# Editing a minibinder against UPF0311 protein MycrhN_5400

The binder covers a largely nonpolar surface of the bacterial UPF0311 protein MycrhN_5400, where several strands and their loops lie beside a short helix. A few polar and charged side chains sit on that helix and the loops.

Target sequence: MTAVAPVDQLPLIDTLPVEYLFDMHVDLAPAQPITTPVGARMTFITTGGVIDGPRLQGEVLPGGGDWLLVGGDGAGRVDVRATLKTHDGVLIHYEARGIIKVPADGLQRLAAGEVLPFDQTYVRTTPTFETADERYAWLSELVAVGYNVLSPNHIDYRIYRVL

The binder is a 79-residue miniprotein that meets this surface with three helices.

Starting sequence: MREKMTKEEKKERMLEILDEMADDAERAEREGRKPISKQAELWVLAILYSNMDDPDGRLKPEDFREILAEHEERRARRR

Predicted starting complex, target first:
Amino acid sequence: MTAVAPVDQLPLIDTLPVEYLFDMHVDLAPAQPITTPVGARMTFITTGGVIDGPRLQGEVLPGGGDWLLVGGDGAGRVDVRATLKTHDGVLIHYEARGIIKVPADGLQRLAAGEVLPFDQTYVRTTPTFETADERYAWLSELVAVGYNVLSPNHIDYRIYRVL
Amino acid sequence: MREKMTKEEKKERMLEILDEMADDAERAEREGRKPISKQAELWVLAILYSNMDDPDGRLKPEDFREILAEHEERRARRR
Repeated sequence: MTAVAPVDQLPLIDTLPVEYLFDMHVDLAPAQPITTPVGARMTFITTGGVIDGPRLQGEVLPGGGDWLLVGGDGAGRVDVRATLKTHDGVLIHYEARGIIKVPADGLQRLAAGEVLPFDQTYVRTTPTFETADERYAWLSELVAVGYNVLSPNHIDYRIYRVL
Repeated sequence: MREKMTKEEKKERMLEILDEMADDAERAEREGRKPISKQAELWVLAILYSNMDDPDGRLKPEDFREILAEHEERRARRR
């Protein structure tokens, strides 16, 4: 008798089903770059933003940020914290980890004022939410994923729950 | 000897890195290996060269557009 269940007891599905939750628009101050032995640390401070979806509307408060690390492999590793404030006054703690990959000239294109097309990048995140308010506590009971479009002075997120 | 880089020196440094990456990408393809990334350097320099604390020497969006155009021209001439 083995302690390990066979993998065929776990359903194999073609795609992981997800449900749209909300969009998030985040405004950023200029990055604070640090060259380090293990890559470039890029701190982006949040100056504000908007969240909007069927069950969640409000703003992104200033003071959060992304402590992004761009490693020797050229990928950026996202480390975000923020406070969201709903239109009806509830505060939600937001965190996200993720991966950013852009074309070789992507940073120069952003610096030139271009939006990088979604299909030319790989930007994927795993956000989490914390709040005890009954109107929004369901956010703390789900697994979320998201993707982004990169713009010169802001980032747009689309967030889904895993079903 | 100047302590600060001029706009043209900043542009040339970024063009050098872009060209190094493009050259390595072509070699890596021929050799069947992964290209060497200089993305971290480009991220830092784009931000430092845009720094408002150097108003006469900072790069603006039009300067980055010029860098991109010049890079394309240089790559085209090398073919």

All structures and binding effects described here come from computation, and none is measured in a laboratory. Each round edits the running best and is compared with it. Edited positions always belong to the binder.

## Round 1: I47N

I47, on the binder's second helix, rests against target A31, P33 and M42. Asparagine here is predicted to stabilize the complex greatly, and the edit is carried forward. N47 keeps the same neighbors, while target Q108 trades contact with binder L42 for binder F64. A polar amide may suit this strand and loop junction, but the contacts do not explain so large a gain.

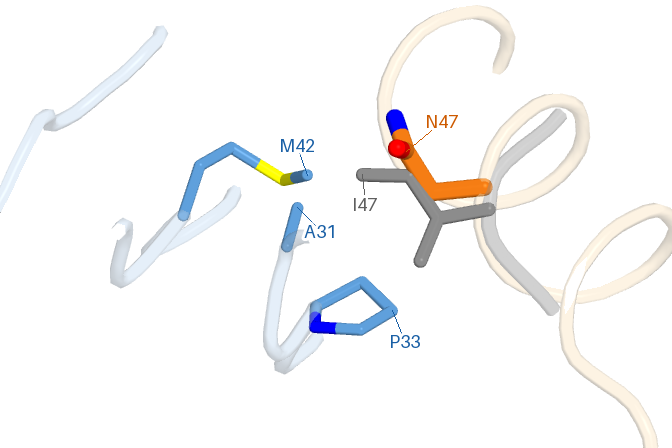
I47N beside target A31, P33 and M42, with the old side chain gray, the new one orange and target residues blue. These views use one predicted model apiece and draw its polar contacts as dashes; the text counts only contacts that most of the models share.

## Round 2: M21E/M52S

M21, on the first helix, lies against target A104, while loop residue M52 has no lasting target contact. Predicted affinity is higher, and both edits join the running best. E21 only grazes A104, and S52 stays clear. Binder W43 gains target I100, and binder Q39 now hydrogen-bonds to the backbone of A104 instead of target P103. The second helix may sit better, though neither edit can be credited alone.

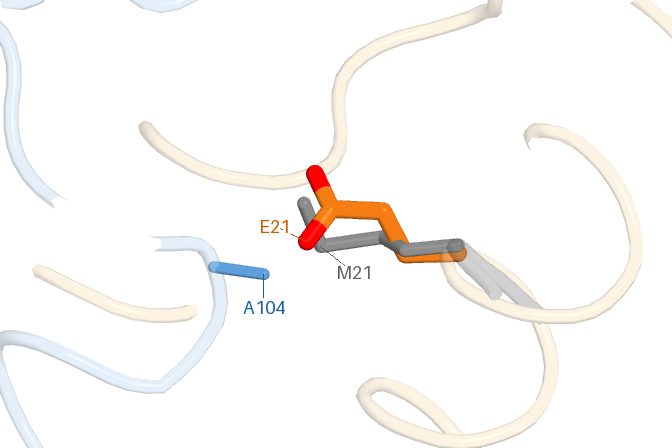
M21E beside target A104.

## Round 3: L48E

L48, on the second helix, only brushes target P33. Glutamate is predicted to boost binding and is kept. E48 touches P33 just as lightly, so the contacts offer no explanation. A charged group may simply suit a position that the target hardly covers.

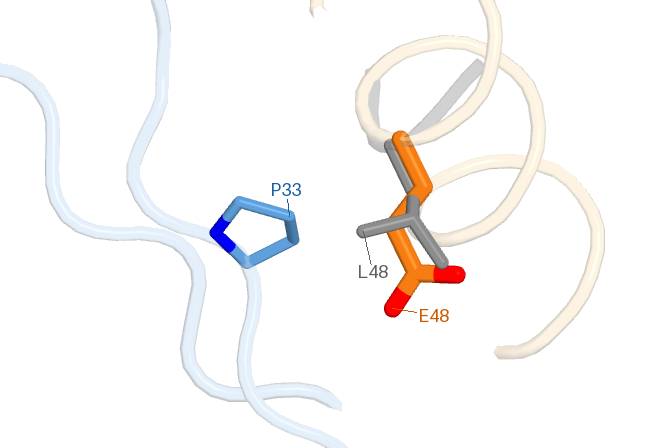
L48E beside target P33.

## Round 4: P61G

P61, on the third helix, sits against target A112. With glycine, predicted affinity is much lower, and the edit is dropped. G61 merely skims target A111 and A112, and binder W43 loses target I100 and V102. Proline's rigid ring probably helps position this helix in a way flexible glycine cannot.

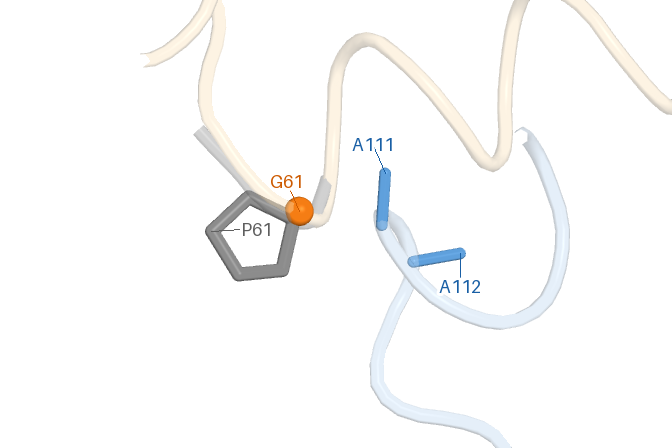
P61G with target A111 and A112.

## Round 5: E21K

This edit reverses the charge of E21, which lightly touches target A104. It is predicted to destabilize the complex severely, so glutamate stays. K21 presses on A104, binder Q39 moves its hydrogen bonding back to target V102 and P103, and binder W43 loses target I100. Closer contact here may push the binder into a less favorable seating.

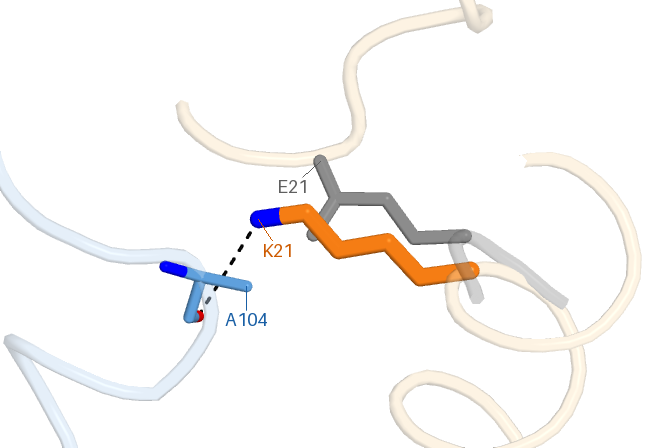
E21K next to target A104.

## Round 6: R65K

R65, on the third helix, contacts target A112 and hydrogen-bonds to its backbone. Lysine leaves predicted affinity essentially unchanged, and the running best retains arginine. K65 keeps the contact without the hydrogen bond, suggesting that the bond contributes little.

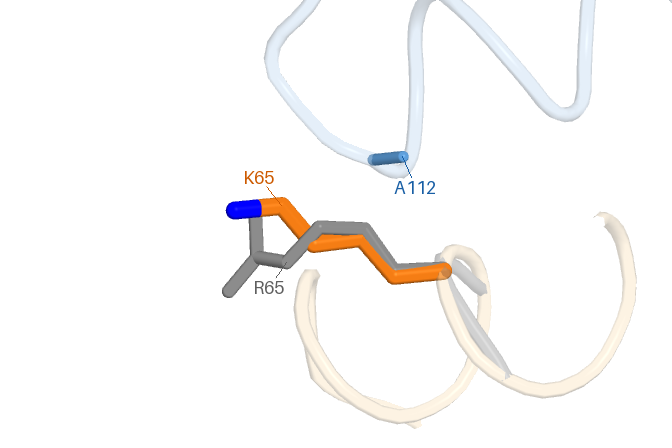
R65K next to target A112.

## Round 7: W43M

W43, on the second helix, nestles among target M42, L68, V70, I100, V102 and L107. The methionine variant is far less likely to bind, by the model, and is set aside. M43 keeps M42 and L107 and reaches target F44, but gives up the rest. A slender chain apparently cannot fill this hydrophobic pocket as tryptophan's broad rings do.

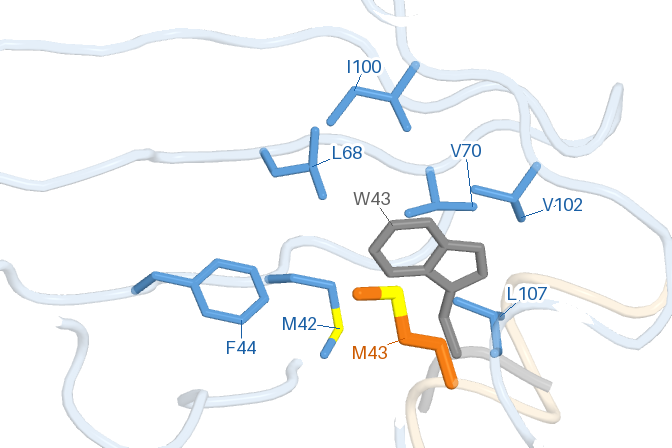
W43M among target M42, F44, L68, V70, I100, V102 and L107.

## Round 8: R65Y

Tyrosine replaces the arginine that lies on target A112 and bonds to its backbone. The edit is predicted to diminish binding and is not kept. Y65 scarcely reaches A112. Since lysine is tolerated, the position seems to favor a long, flexible, positive side chain.

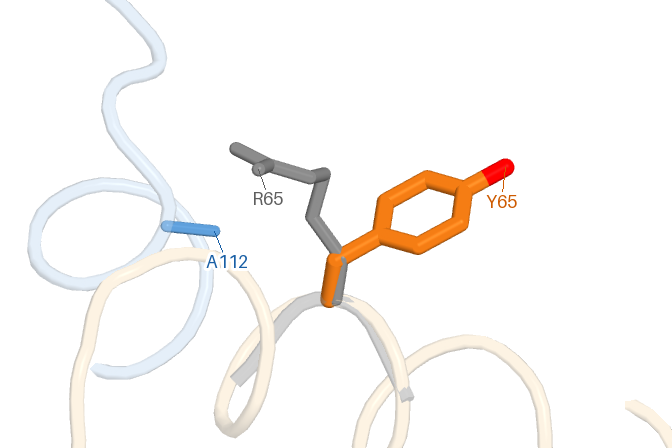
R65Y beside target A112.

## Round 9: W43I/A46T

W43 fills the hydrophobic pocket, and A46, a turn along the same helix, grazes target L107 and Q108. Predicted affinity is lower for the pair, so neither edit stays. I43 holds only target M42, V70 and L107, while T46 hydrogen-bonds to Q108. Lost packing plausibly outweighs the new bond, although the two effects are not separated.

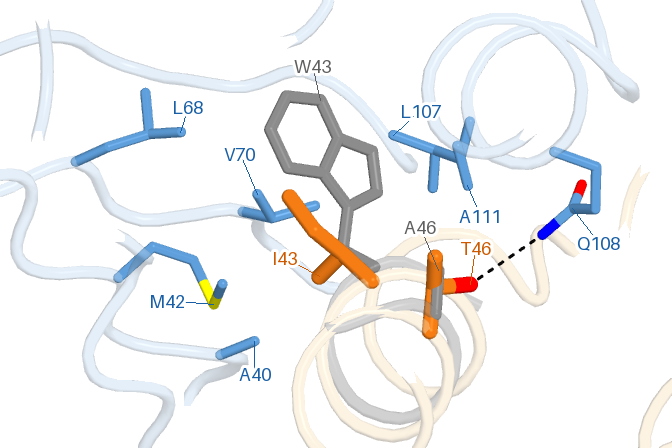
W43I/A46T with target residues including M42, V70, L107 and Q108.

## Round 10: A46Y

Here A46 changes alone, at its light contact with target L107 and Q108. Tyrosine is predicted to diminish binding sharply, and alanine remains. Y46 reaches target A111, but binder W43 loses target I100 and V102. The bulky ring may act as a wedge between the helices.

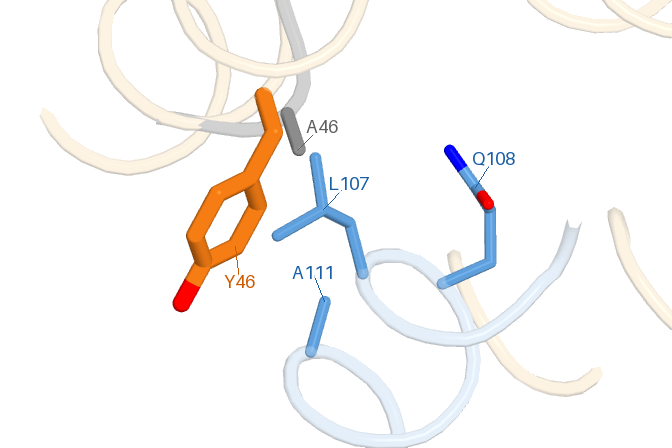
A46Y facing target L107, Q108 and A111.

## Round 11: F64A

F64, on the third helix, spans target Q108, A111 and A112. Alanine is predicted to destabilize the complex and is discarded. A64 still meets both target alanines but not Q108, and binder W43 loses part of its pocket. A methyl group likely covers too little of the target helix.

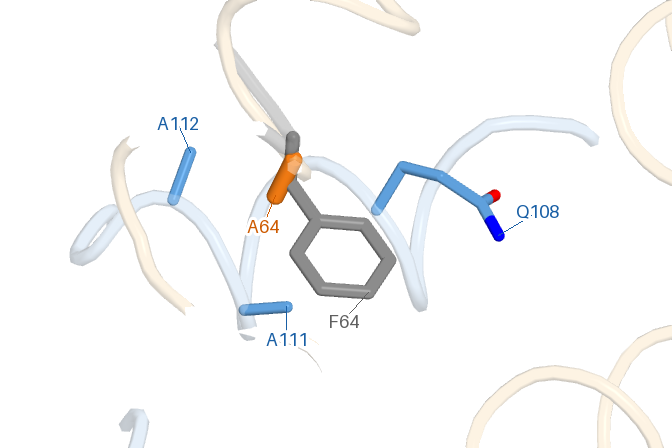
F64A facing target Q108, A111 and A112.

## Round 12: P61I

Isoleucine takes the place of the proline resting on target A112. By the model, this design is much less likely to bind, and the running best stands. I61 still contacts A112, yet binder L18 loses target D105 and binder W43 loses target I100 and V102, just as with glycine. This points to proline's backbone geometry as the useful feature.

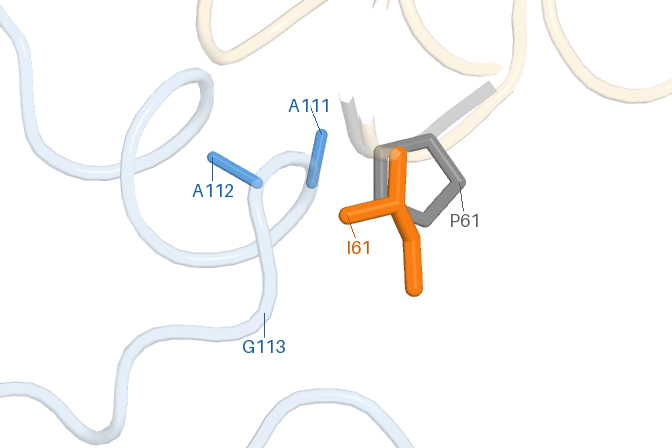
P61I near target A111, A112 and G113.

## Round 13: E21R/F64Y

E21 brushes target A104, while F64 covers target Q108, A111 and A112. Together the edits lower predicted affinity, and both are dropped. Y64 keeps phenylalanine's partners. R21 leans on A104 and shifts the hydrogen bonds of binder Q39 as lysine does. That echo casts suspicion on R21, but tyrosine's hydroxyl could also carry a cost.

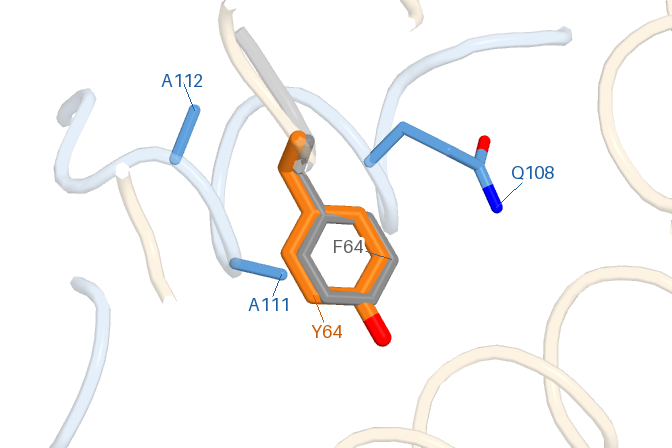
F64Y with target Q108, A111 and A112.

## Round 14: V44K/L68R

V44, on the second helix, touches target P33 and A40. Binder L68, on the third, lies across target D105, Q108 and R109. The pair is predicted to destabilize the complex greatly and is not adopted. The binder takes a different pose, with K44 touching only P33, and R68 meeting target A104 and D105 and bonding to the A104 backbone. Long, charged chains may fit poorly in either packing site.

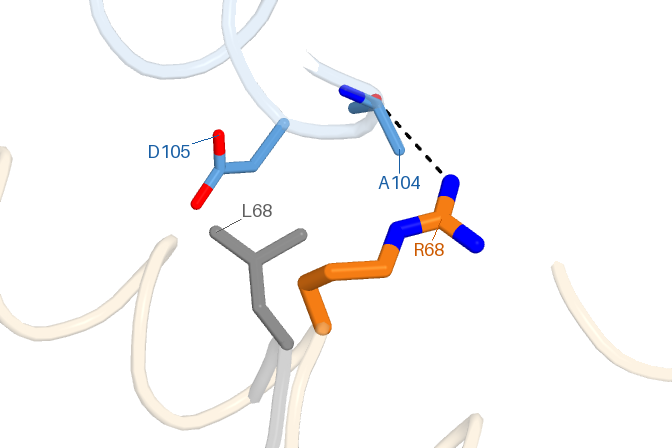
L68R near target A104 and D105, with the old binder laid onto the new pose.

## Round 15: L18K/F64Y

L18, on the first helix, contacts target D105 and Q108, and F64 rests on target Q108, A111 and A112. Predicted affinity is far lower, leaving the running best unchanged. K18 hydrogen-bonds to Q108 but loses D105, despite their opposite charges, while Y64 keeps its neighbors. Losing leucine's packing may be costly, though F64Y is not tested alone.

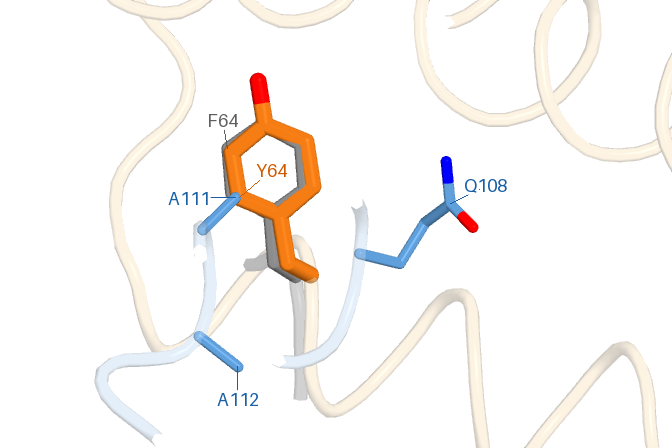
F64Y against target Q108, A111 and A112.

## Round 16: L68K

Binder L68, which spans target D105, Q108 and R109, now changes by itself. Lysine is predicted to diminish binding greatly, so leucine is retained. K68 touches only R109, another positive residue, and binder E72 comes close to the similarly negative D105. Reduced packing and charge repulsion probably both contribute.

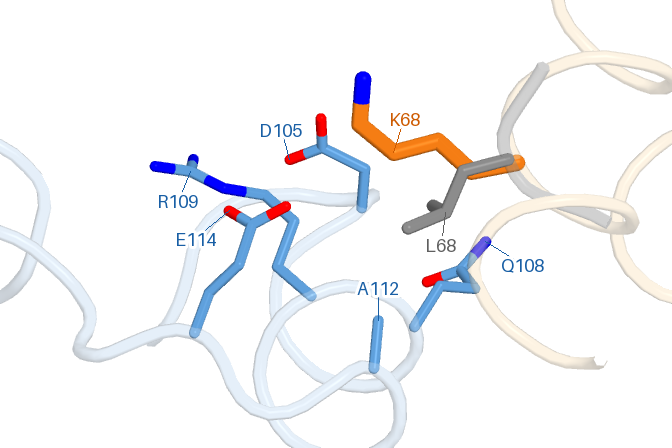
L68K with target D105, Q108, R109, A112 and E114.

## Round 17: N51L/P61K

N51, on the second helix, skims target P30 and A31, and P61 sits on target A112. The edited design is less likely to bind, by the model, and is passed over. L51 finds no stable partner, K61 touches target A112 and G113, and binder M14 and L18 both lose target Q108. Removing proline may again unsettle the fit, but N51L could share responsibility.

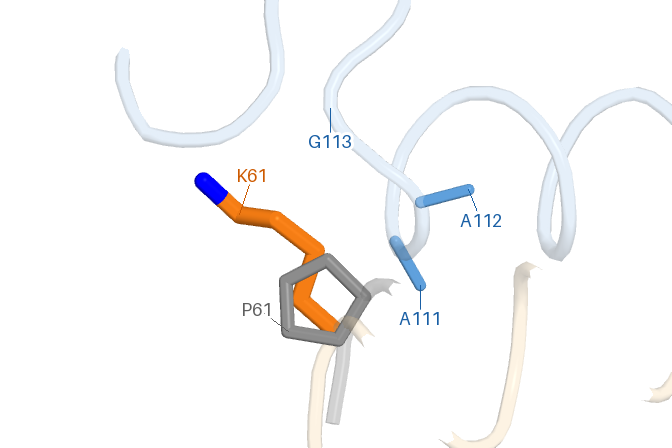
P61K near target A111, A112 and G113.

## Round 18: S37E

S37, in a binder loop, lightly touches target G72, D73 and G74. Glutamate gives lower predicted affinity, and serine stays. E37 lies against D73 and G74, so repulsion between two carboxylates is a likely cause.

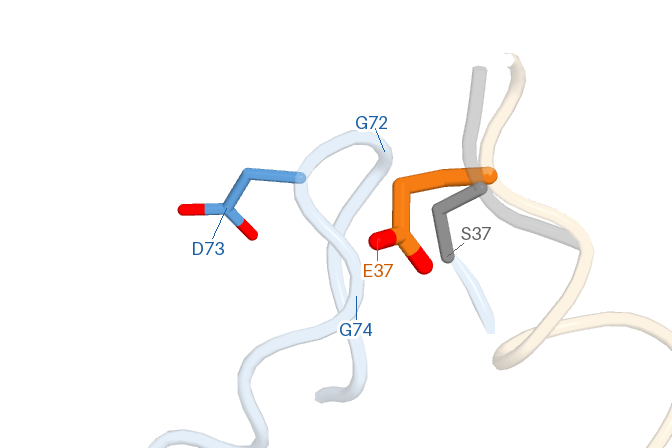
S37E beside target G72, D73 and G74.

## The final design and what this target wants

The overall best carries M21E/I47N/L48E/M52S. Its predicted affinity is much higher than the starting design's, and its interface is modelled with confidence.

Final sequence: MREKMTKEEKKERMLEILDEEADDAERAEREGRKPISKQAELWVLANEYSNSDDPDGRLKPEDFREILAEHEERRARRR

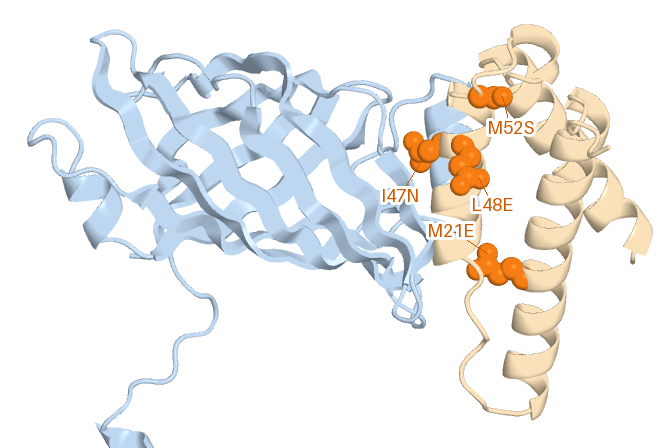
The final complex, with the target pale blue, the binder pale orange and side chains that differ from the start as orange spheres.

The predictions favor a large aromatic side chain, binder W43, in the hydrophobic pocket between the target's strands and helix. Along that helix, they favor nonpolar packing from binder F64 and L68, rigid proline at 61, small alanine at 46, and arginine or lysine at 65. Binder L18 and V44 also appear to suit their packing sites, though they are edited only in pairs. Binder M14 and Q39 make contacts but go untested.

Near target P33, the predictions prefer polar residues, asparagine at binder position 47 and glutamate at 48, and at 21 they prefer glutamate to a positive side chain. They argue against shrinking 43 or 64, adding bulk at 46, replacing P61, and placing positive charge at 68 or negative charge at 37.